The binder covers the exposed edge of a β-sheet and the neighbouring N-terminal helix of a cystatin domain-containing protein from Galeoidea.

Target sequence: MLTFSVFLHCVCPQLKCSVVAKLNRPLHVYHAISYRSQLVAGTNYFIKVVVGDANDYIHMRVFQPLPSSNEKLSLLDIQTDKRLLDEIEYF

Starting minibinder, 93 residues: GKRKIIKIRVRFNGKLVLARKVIDYDLDEDGNITSMETEFNFYAYDENTGKEATLSDEEHEKVMEAIEKVLEEAEKELEPYDYAEVEKEVDLN

Predicted starting complex, target first:
Amino acid sequence: MLTFSVFLHCVCPQLKCSVVAKLNRPLHVYHAISYRSQLVAGTNYFIKVVVGDANDYIHMRVFQPLPSSNEKLSLLDIQTDKRLLDEIEYF
Amino acid sequence: GKRKIIKIRVRFNGKLVLARKVIDYDLDEDGNITSMETEFNFYAYDENTGKEATLSDEEHEKVMEAIEKVLEEAEKELEPYDYAEVEKEVDLN
């Protein structure tokens, strides 16, 4: 089951406030442009997001629990100061 | 295992967006998925200059919605195969 729609409409948008809080700055740009995902009793997402002017990116690690669990989508980590061509690595 | 590759070219407002999705997965003897990994990438270029382009919020949203529809259709089309690669084109102008 592939969930590009979940990535596009749920995972990335729901976390914007959490990202703003962690980065301690407002974001006038917040465009997810790449991800890698792994099915692991739920799904790990590792997402590249545009967060500023040209060549200003972060990588986010996010866990989407199974629908049957009572757990919520969670932002597990952020790596800052990424560039467009930095590969997404698992962290 | 199985691998599906979907490449999408989107033209919109003088920009060319190149998107690619790769799906790698394994099945057991009963056809149940036992592992799955995906990767999605998106690159935008000014069509005239060939240099990287920045999309507005509205452009990004429209391009991603178009990509979503193409992916839904292509993944369904590719479902019967063990290995498949397709390229799709979209003009939003």

All structures here are computed, and every statement about binding rests on a prediction of the interface, not a measurement.

Initially, the binder's third strand pairs with the target backbone at Ile33, Tyr35, Ser37 and Leu39, while its first helix lies against target Phe4, Leu8 and His31. Each mutant carries substitutions in the binder and is compared with the parent sequence, meaning the best design up to that point.

## Mutant 1

The substitutions are Lys21 to Leu and Glu68 to Phe. Lys21, on the second strand, grazes target Phe4 and Tyr35. Glu68, on the helix, rests against target Phe4 and Leu8 and hydrogen-bonds to Ser5 and His9.

Adding this pair should make binding about the same, and the parent sequence stands. Leu21 grazes only target Tyr35, while Phe68 covers target Phe4, Ser5 and Leu8. Nonpolar contact may offset the lost hydrogen bonds.

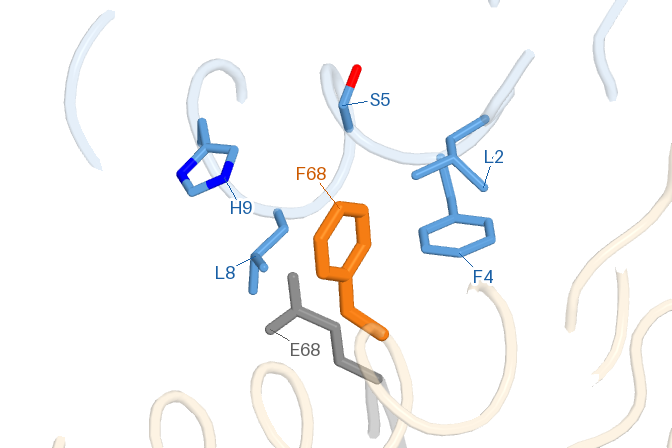
Glu68 to Phe near target Phe4, Ser5, Leu8 and His9, with the old side chain gray, the new one orange and target residues blue. Only one of the repeated predictions is pictured each time, with dashes for its possible hydrogen bonds; the text counts only contacts that most of the models share.

## Mutant 2

On the pairing strand, Glu37 changes to Leu and Phe40 to Arg. Glu37 contacts target Gln38 and hydrogen-bonds to Tyr90. Phe40 sits among target Phe4, Ile33 and Tyr35.

The predicted effect on affinity is strongly detrimental. No reliable bound arrangement emerges, so the new contacts are unknown. Placing a charge in the hydrophobic site of Phe40 is a plausible cause.

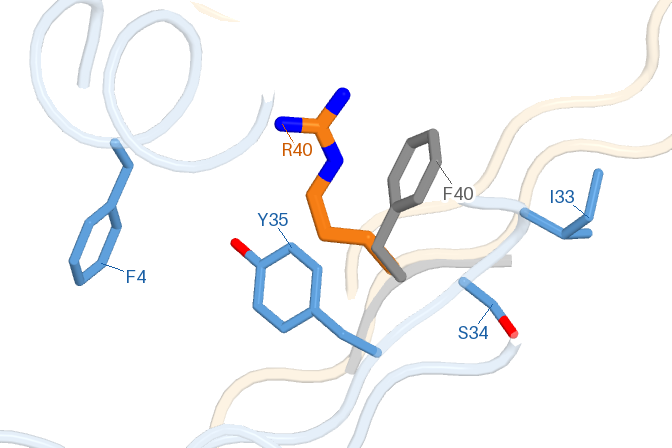
Phe40 to Arg, with target Phe4, Ile33, Ser34 and Tyr35.

## Mutant 3

Thr38 to Phe accompanies Phe40 to Val. Thr38 hydrogen-bonds to target Ser37, on the same strand face from which Phe40 reaches target Phe4 and Tyr35.

With this change, the binder's modelled hold is far looser, and it cannot be placed on the target with confidence. Valine may underfill the aromatic site, while a ring at position 38 may crowd the paired strands.

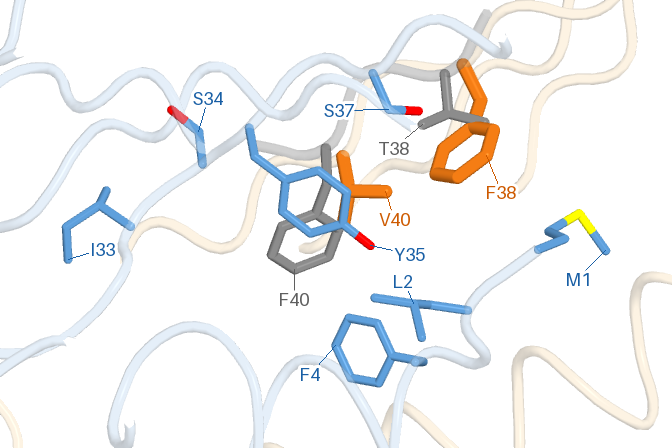
Phe40 to Val and Thr38 to Phe, with target Phe4, Ile33, Tyr35 and Ser37.

## Mutant 4

Glu37 to Trp replaces the partner of target Gln38 and Tyr90. Glu75 to Asp shortens a helix residue with no persistent target contact.

These substitutions are expected to leave the complex about as stable, and they are not retained. Trp37 keeps contact with target Gln38 but lacks the Tyr90 hydrogen bond, and Asp75 meets target Met1. That bond may be dispensable, or the new contact may compensate.

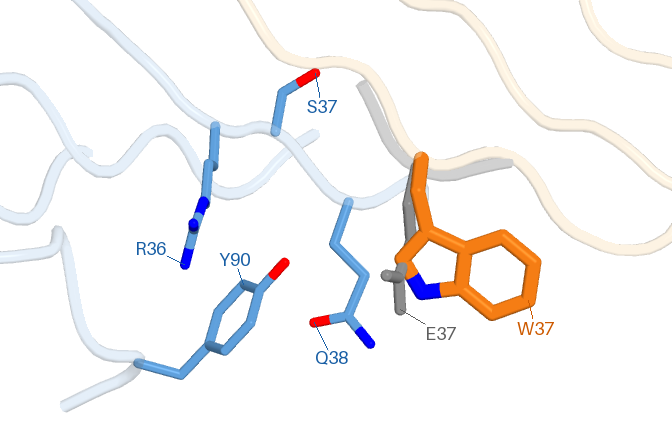
Glu37 to Trp, with target Arg36, Ser37, Gln38 and Tyr90.

## Mutant 5

Lys21 to Arg is combined with Leu71 to Glu. Lys21 skims target Phe4 and Tyr35, and Leu71 presses on that same Phe4 from the helix.

The computed affinity trails that of the parent sequence. Arg21 contacts target Phe4 and hydrogen-bonds to Tyr35, but binder positions 71 and 67 both release Phe4. Introducing a carboxylate probably disrupts the nonpolar cover over this ring.

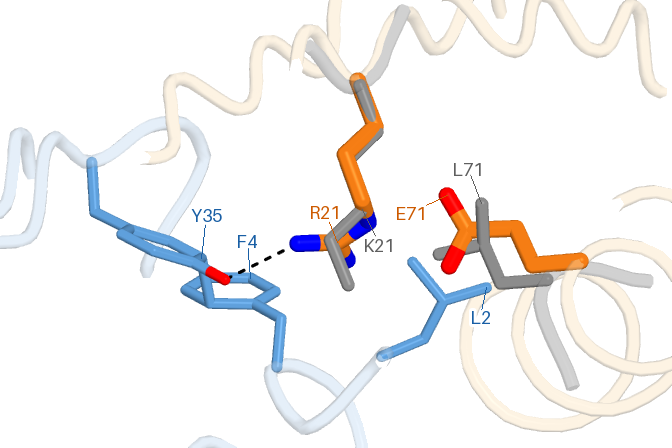
Lys21 to Arg and Leu71 to Glu, with target Leu2, Phe4 and Tyr35.

## Mutant 6

Ile23 changes to Met and Glu39 to Lys. Ile23, on the second strand, has no lasting target contact, whereas Glu39 lies against target Arg36.

The pair is a predicted loss for binding. Met23 brushes target Met1, and Lys39 forms a salt bridge with target Glu87 while staying against Arg36. Repulsion from that arginine may outweigh the new bridge.

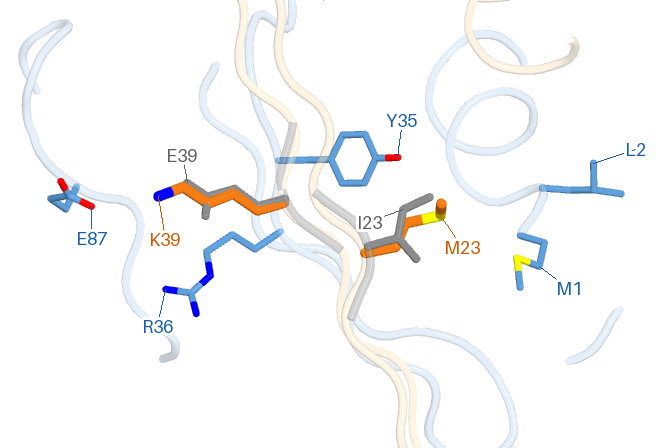
Glu39 to Lys and Ile23 to Met, with target Met1, Arg36 and Glu87.

## Mutant 7

The substitutions are Glu37 to Gln and Glu68 to Asp. Glu37 hydrogen-bonds to target Tyr90, and Glu68 spans target Phe4, Ser5, Leu8 and His9.

Adding them should make binding weaker. Gln37 makes only glancing contacts. Asp68 bonds to target Thr3 and the Phe4 backbone and touches Ser5, but no longer reaches Leu8 or His9. Although both changes are conservative, each appears to sacrifice packing.

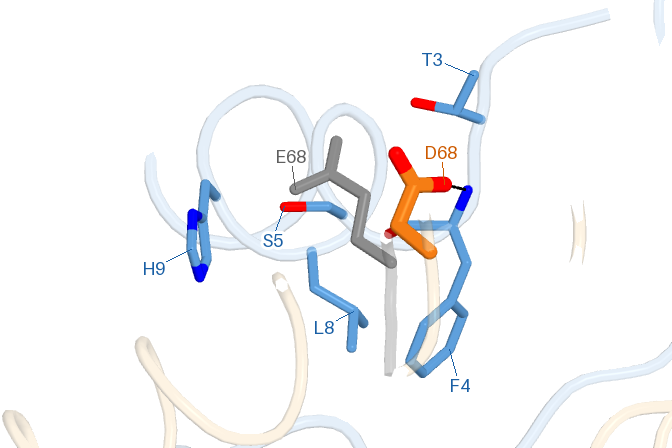
Glu68 to Asp, with target Thr3, Phe4, Ser5, Leu8 and His9.

## Mutant 8

Phe42 to Thr is paired with Thr54 to Ile. Phe42, on the pairing strand, lies against target Ile33 and bonds to its backbone. Thr54, in a loop, has no consistent target partner.

The predicted effect on affinity is strongly beneficial, and this mutant becomes the parent sequence. Thr42 preserves the backbone pairing and adds hydrogen bonding with target Ile33 and Ser34. Ile54 reaches target Val29 and Val50, and binder Tyr43 gains target Leu85. A better polar fit at the sheet edge and a new hydrophobic anchor may both contribute.

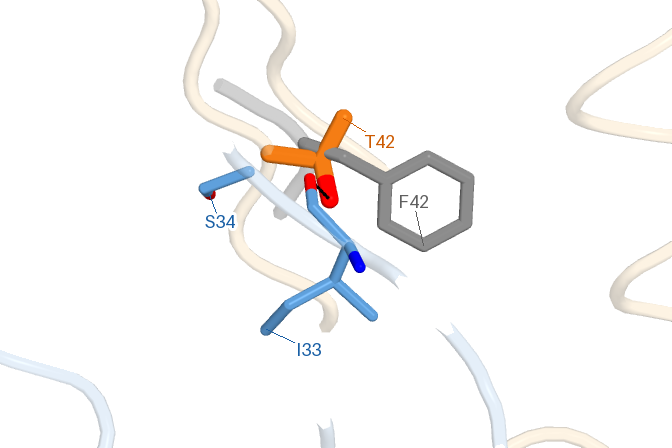
Phe42 to Thr, with target Ile33 and Ser34.

## Mutant 9

Glu37 changes to Arg and Tyr43 to Thr. Glu37 engages target Gln38 and Tyr90, while Tyr43, further along the strand, covers target Leu84 and Leu85.

The change gives the binder a looser predicted hold. Arg37 merely brushes target Ser37, and Thr43 retains only target Leu84. Reduced packing at both ends of the strand is a likely explanation.

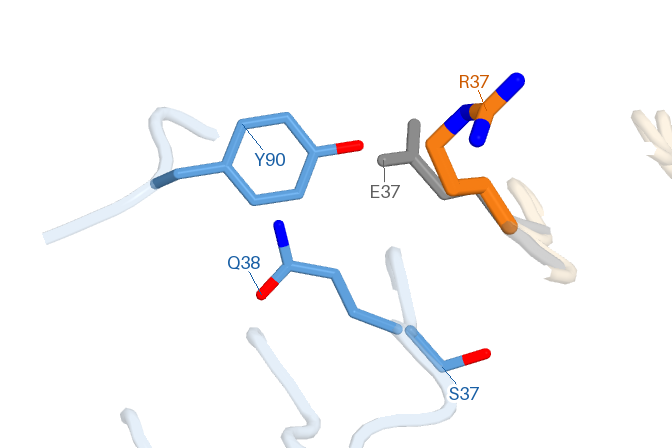
Glu37 to Arg, with target Ser37, Gln38 and Tyr90.

## Mutant 10

Ile54 to Ala accompanies Asp57 to Leu. Ile54 contacts target Val29 and Val50, and Asp57, early in the helix, hydrogen-bonds to target His31.

These substitutions are expected to weaken the complex greatly. Ala54 loses steady contact, and Leu57 touches target Val29 and His31 without the hydrogen bond. Binder Thr42 also loses its backbone pairing. The leucine apparently cannot replace the loop anchor and polar contact together.

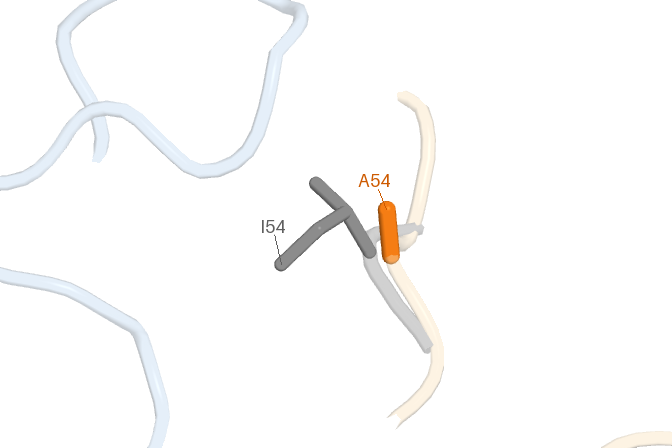
Ile54 to Ala, with the old binder superposed on the new arrangement and no target residue near enough to draw.

## Mutant 11

The substitutions are Met36 to Gly and Ile67 to Met. Met36 both rests on target Leu39 and pairs with its backbone. Ile67 contacts target Phe4 from the helix.

The computed affinity exceeds that of the parent sequence, and both substitutions are carried forward. Gly36 keeps only the backbone bond, and Met67 scarcely reaches target Phe4. Contacts also diminish elsewhere, so they do not explain the gain.

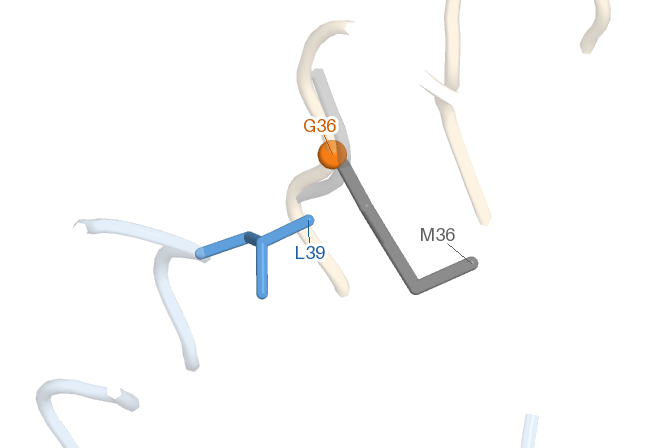
Met36 to Gly, with target Leu39.

## Mutant 12

Glu52 changes to Met and His60 to Phe. Glu52, in the loop, contacts target Ala54 and Leu84 and hydrogen-bonds to Tyr57. His60, on the helix, lies against target His31 and bonds to the Ala32 backbone.

The pair is a predicted gain for binding and enters the parent sequence. Met52 keeps target Leu84, and Phe60 covers target His31 and Ala32. Binder Thr42 regains its backbone pairing, and Met67 settles onto target Phe4. Nonpolar side chains may suit these sites because they cost less to remove from water.

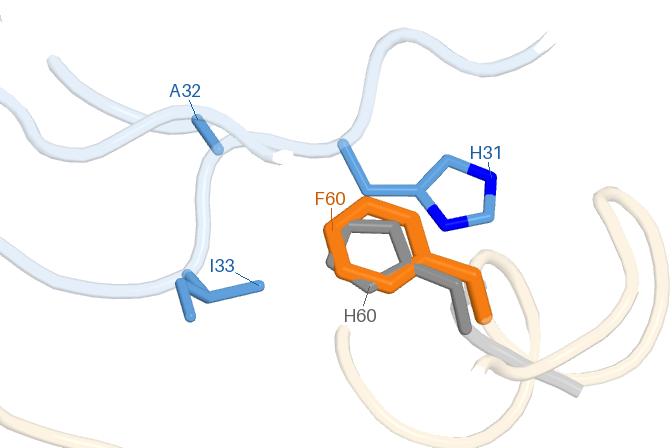
His60 to Phe, with target His31, Ala32 and Ile33.

## Mutant 13

Thr38 to Ser is combined with Thr42 to Trp. Thr38 now touches target Tyr35 and pairs with Ser37, while Thr42 bonds to target Ile33 and Ser34.

Adding these substitutions should make binding much weaker. Ser38 adds hydrogen bonding to target Ser37, and Trp42 lies on target Ile33 and bonds to the Ala32 backbone. However, the binder shifts: Phe40 leaves target Phe4 and Phe7, and Ile54 leaves target Val50. Bulk at position 42 may displace these anchors, consistent with the gain when phenylalanine is replaced in mutant 8.

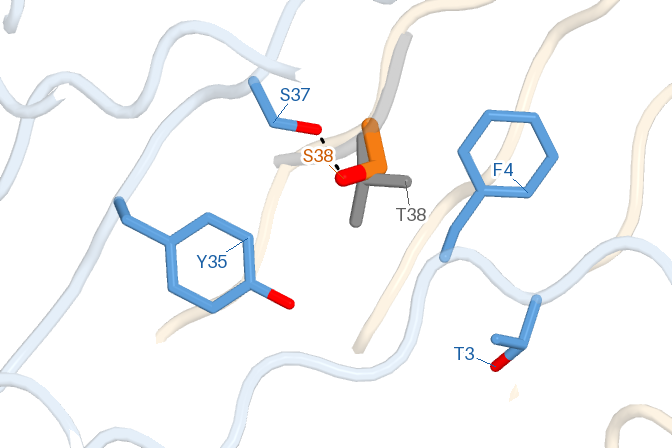
Thr38 to Ser, with target Thr3, Phe4, Tyr35 and Ser37.

## Mutant 14

On the helix, Phe60 changes to Leu and Met64 to Trp. Phe60 covers target His31 and Ala32, and Met64 fits among target Phe4, Phe7 and Leu8.

The modelled effect on affinity is severely detrimental. Leu60 keeps only target His31, Trp64 and Phe40 both lack contact with target Phe7, and Ile54 loses target Val50. A rigid indole may fit poorly between the helices, while leucine may cover too little of the sheet edge.

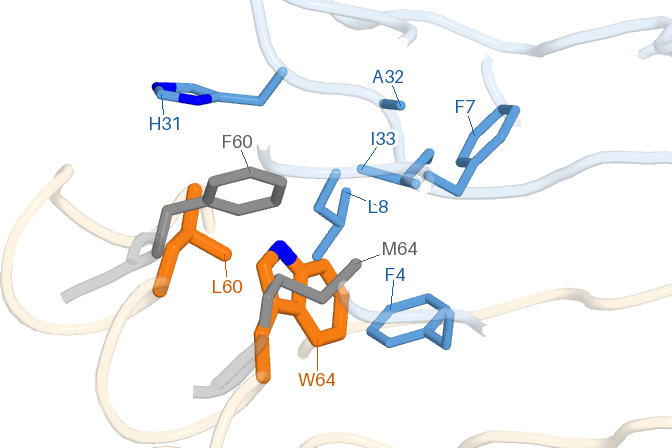
Met64 to Trp and Phe60 to Leu, with target Phe4, Phe7, Leu8, His31 and Ala32.

## Mutant 15

Lys21 to Ile accompanies Tyr43 to Val. Lys21 lightly contacts target Met1, Thr3, Phe4 and Tyr35, and Tyr43 rests on target Leu84.

After this change, the binder's predicted hold is much looser. Ile21 has no stable partner, Val43 only grazes target Leu84, and contacts along the target helix rearrange. Mutant 9 also suggests that shrinking Tyr43 is costly, although neither mutant isolates that effect.

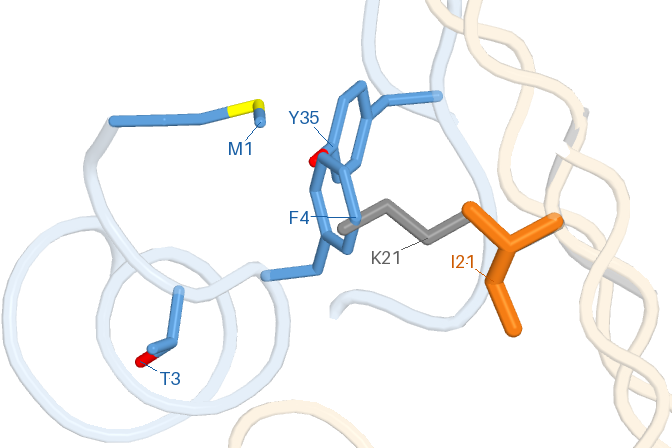
Lys21 to Ile, with target Met1, Thr3, Phe4 and Tyr35.

## Mutant 16

Gly36 to Met and Ile54 to Thr restore starting residues. Gly36 pairs with target Leu39, and Ile54 now contacts target Val50 and Asp53.

The reversions are expected to weaken the complex. Met36 contacts target Phe4 and Leu39, but the binder's own Ile33 loses that leucine, and Thr54 only skims target Asp53. Loss of the hydrophobic loop anchor would agree with mutants 8 and 10, though methionine may also contribute.

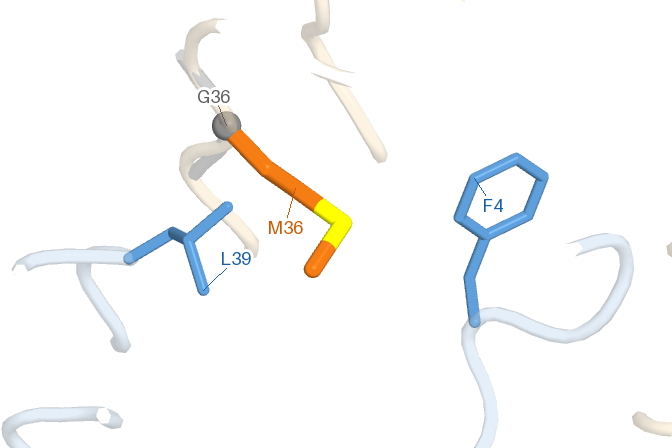
Gly36 to Met, with target Phe4 and Leu39.

## Resulting design

The best design is mutant 12, which is predicted to bind far better than the start, with a confidently modelled interface. It carries Met36 to Gly, Phe42 to Thr, Glu52 to Met, Thr54 to Ile, His60 to Phe and Ile67 to Met.

Final sequence: GKRKIIKIRVRFNGKLVLARKVIDYDLDEDGNITSGETEFNTYAYDENTGKMAILSDEEFEKVMEAMEKVLEEAEKELEPYDYAEVEKEVDLN

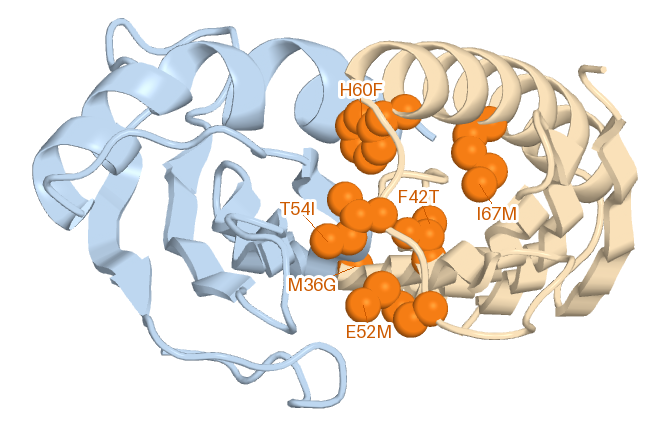
The final complex, with the target pale blue, the binder pale orange and side chains that differ from the start as orange spheres.

## Preferences of the target

The predictions favor a binder strand paired along target Ile33 to Leu39, supported by hydrophobic contacts. Binder Phe40, Met64, Met67 and Leu71 surround target Phe4, with Phe40 and Met64 also reaching Phe7. Glu68 extends the helix contact to target Ser5, Leu8 and His9.

Because substitutions come in pairs, individual preferences are inferences. The favored binder has glycine at 36, threonine at 38, a small polar residue at 42, aromatic rings at 40, 43 and 60, and nonpolar loop residues at 52 and 54, facing target Leu84 and Val50 respectively. It also keeps Asp57 bonded to target His31.

The predictions disfavor designs with charge at binder positions 40 or 71, lysine at 39, large rings at 38, 42 or 64, or smaller side chains at 43, 54 or 68. New hydrogen bonds appear to offer little when the hydrophobic anchors are lost in exchange.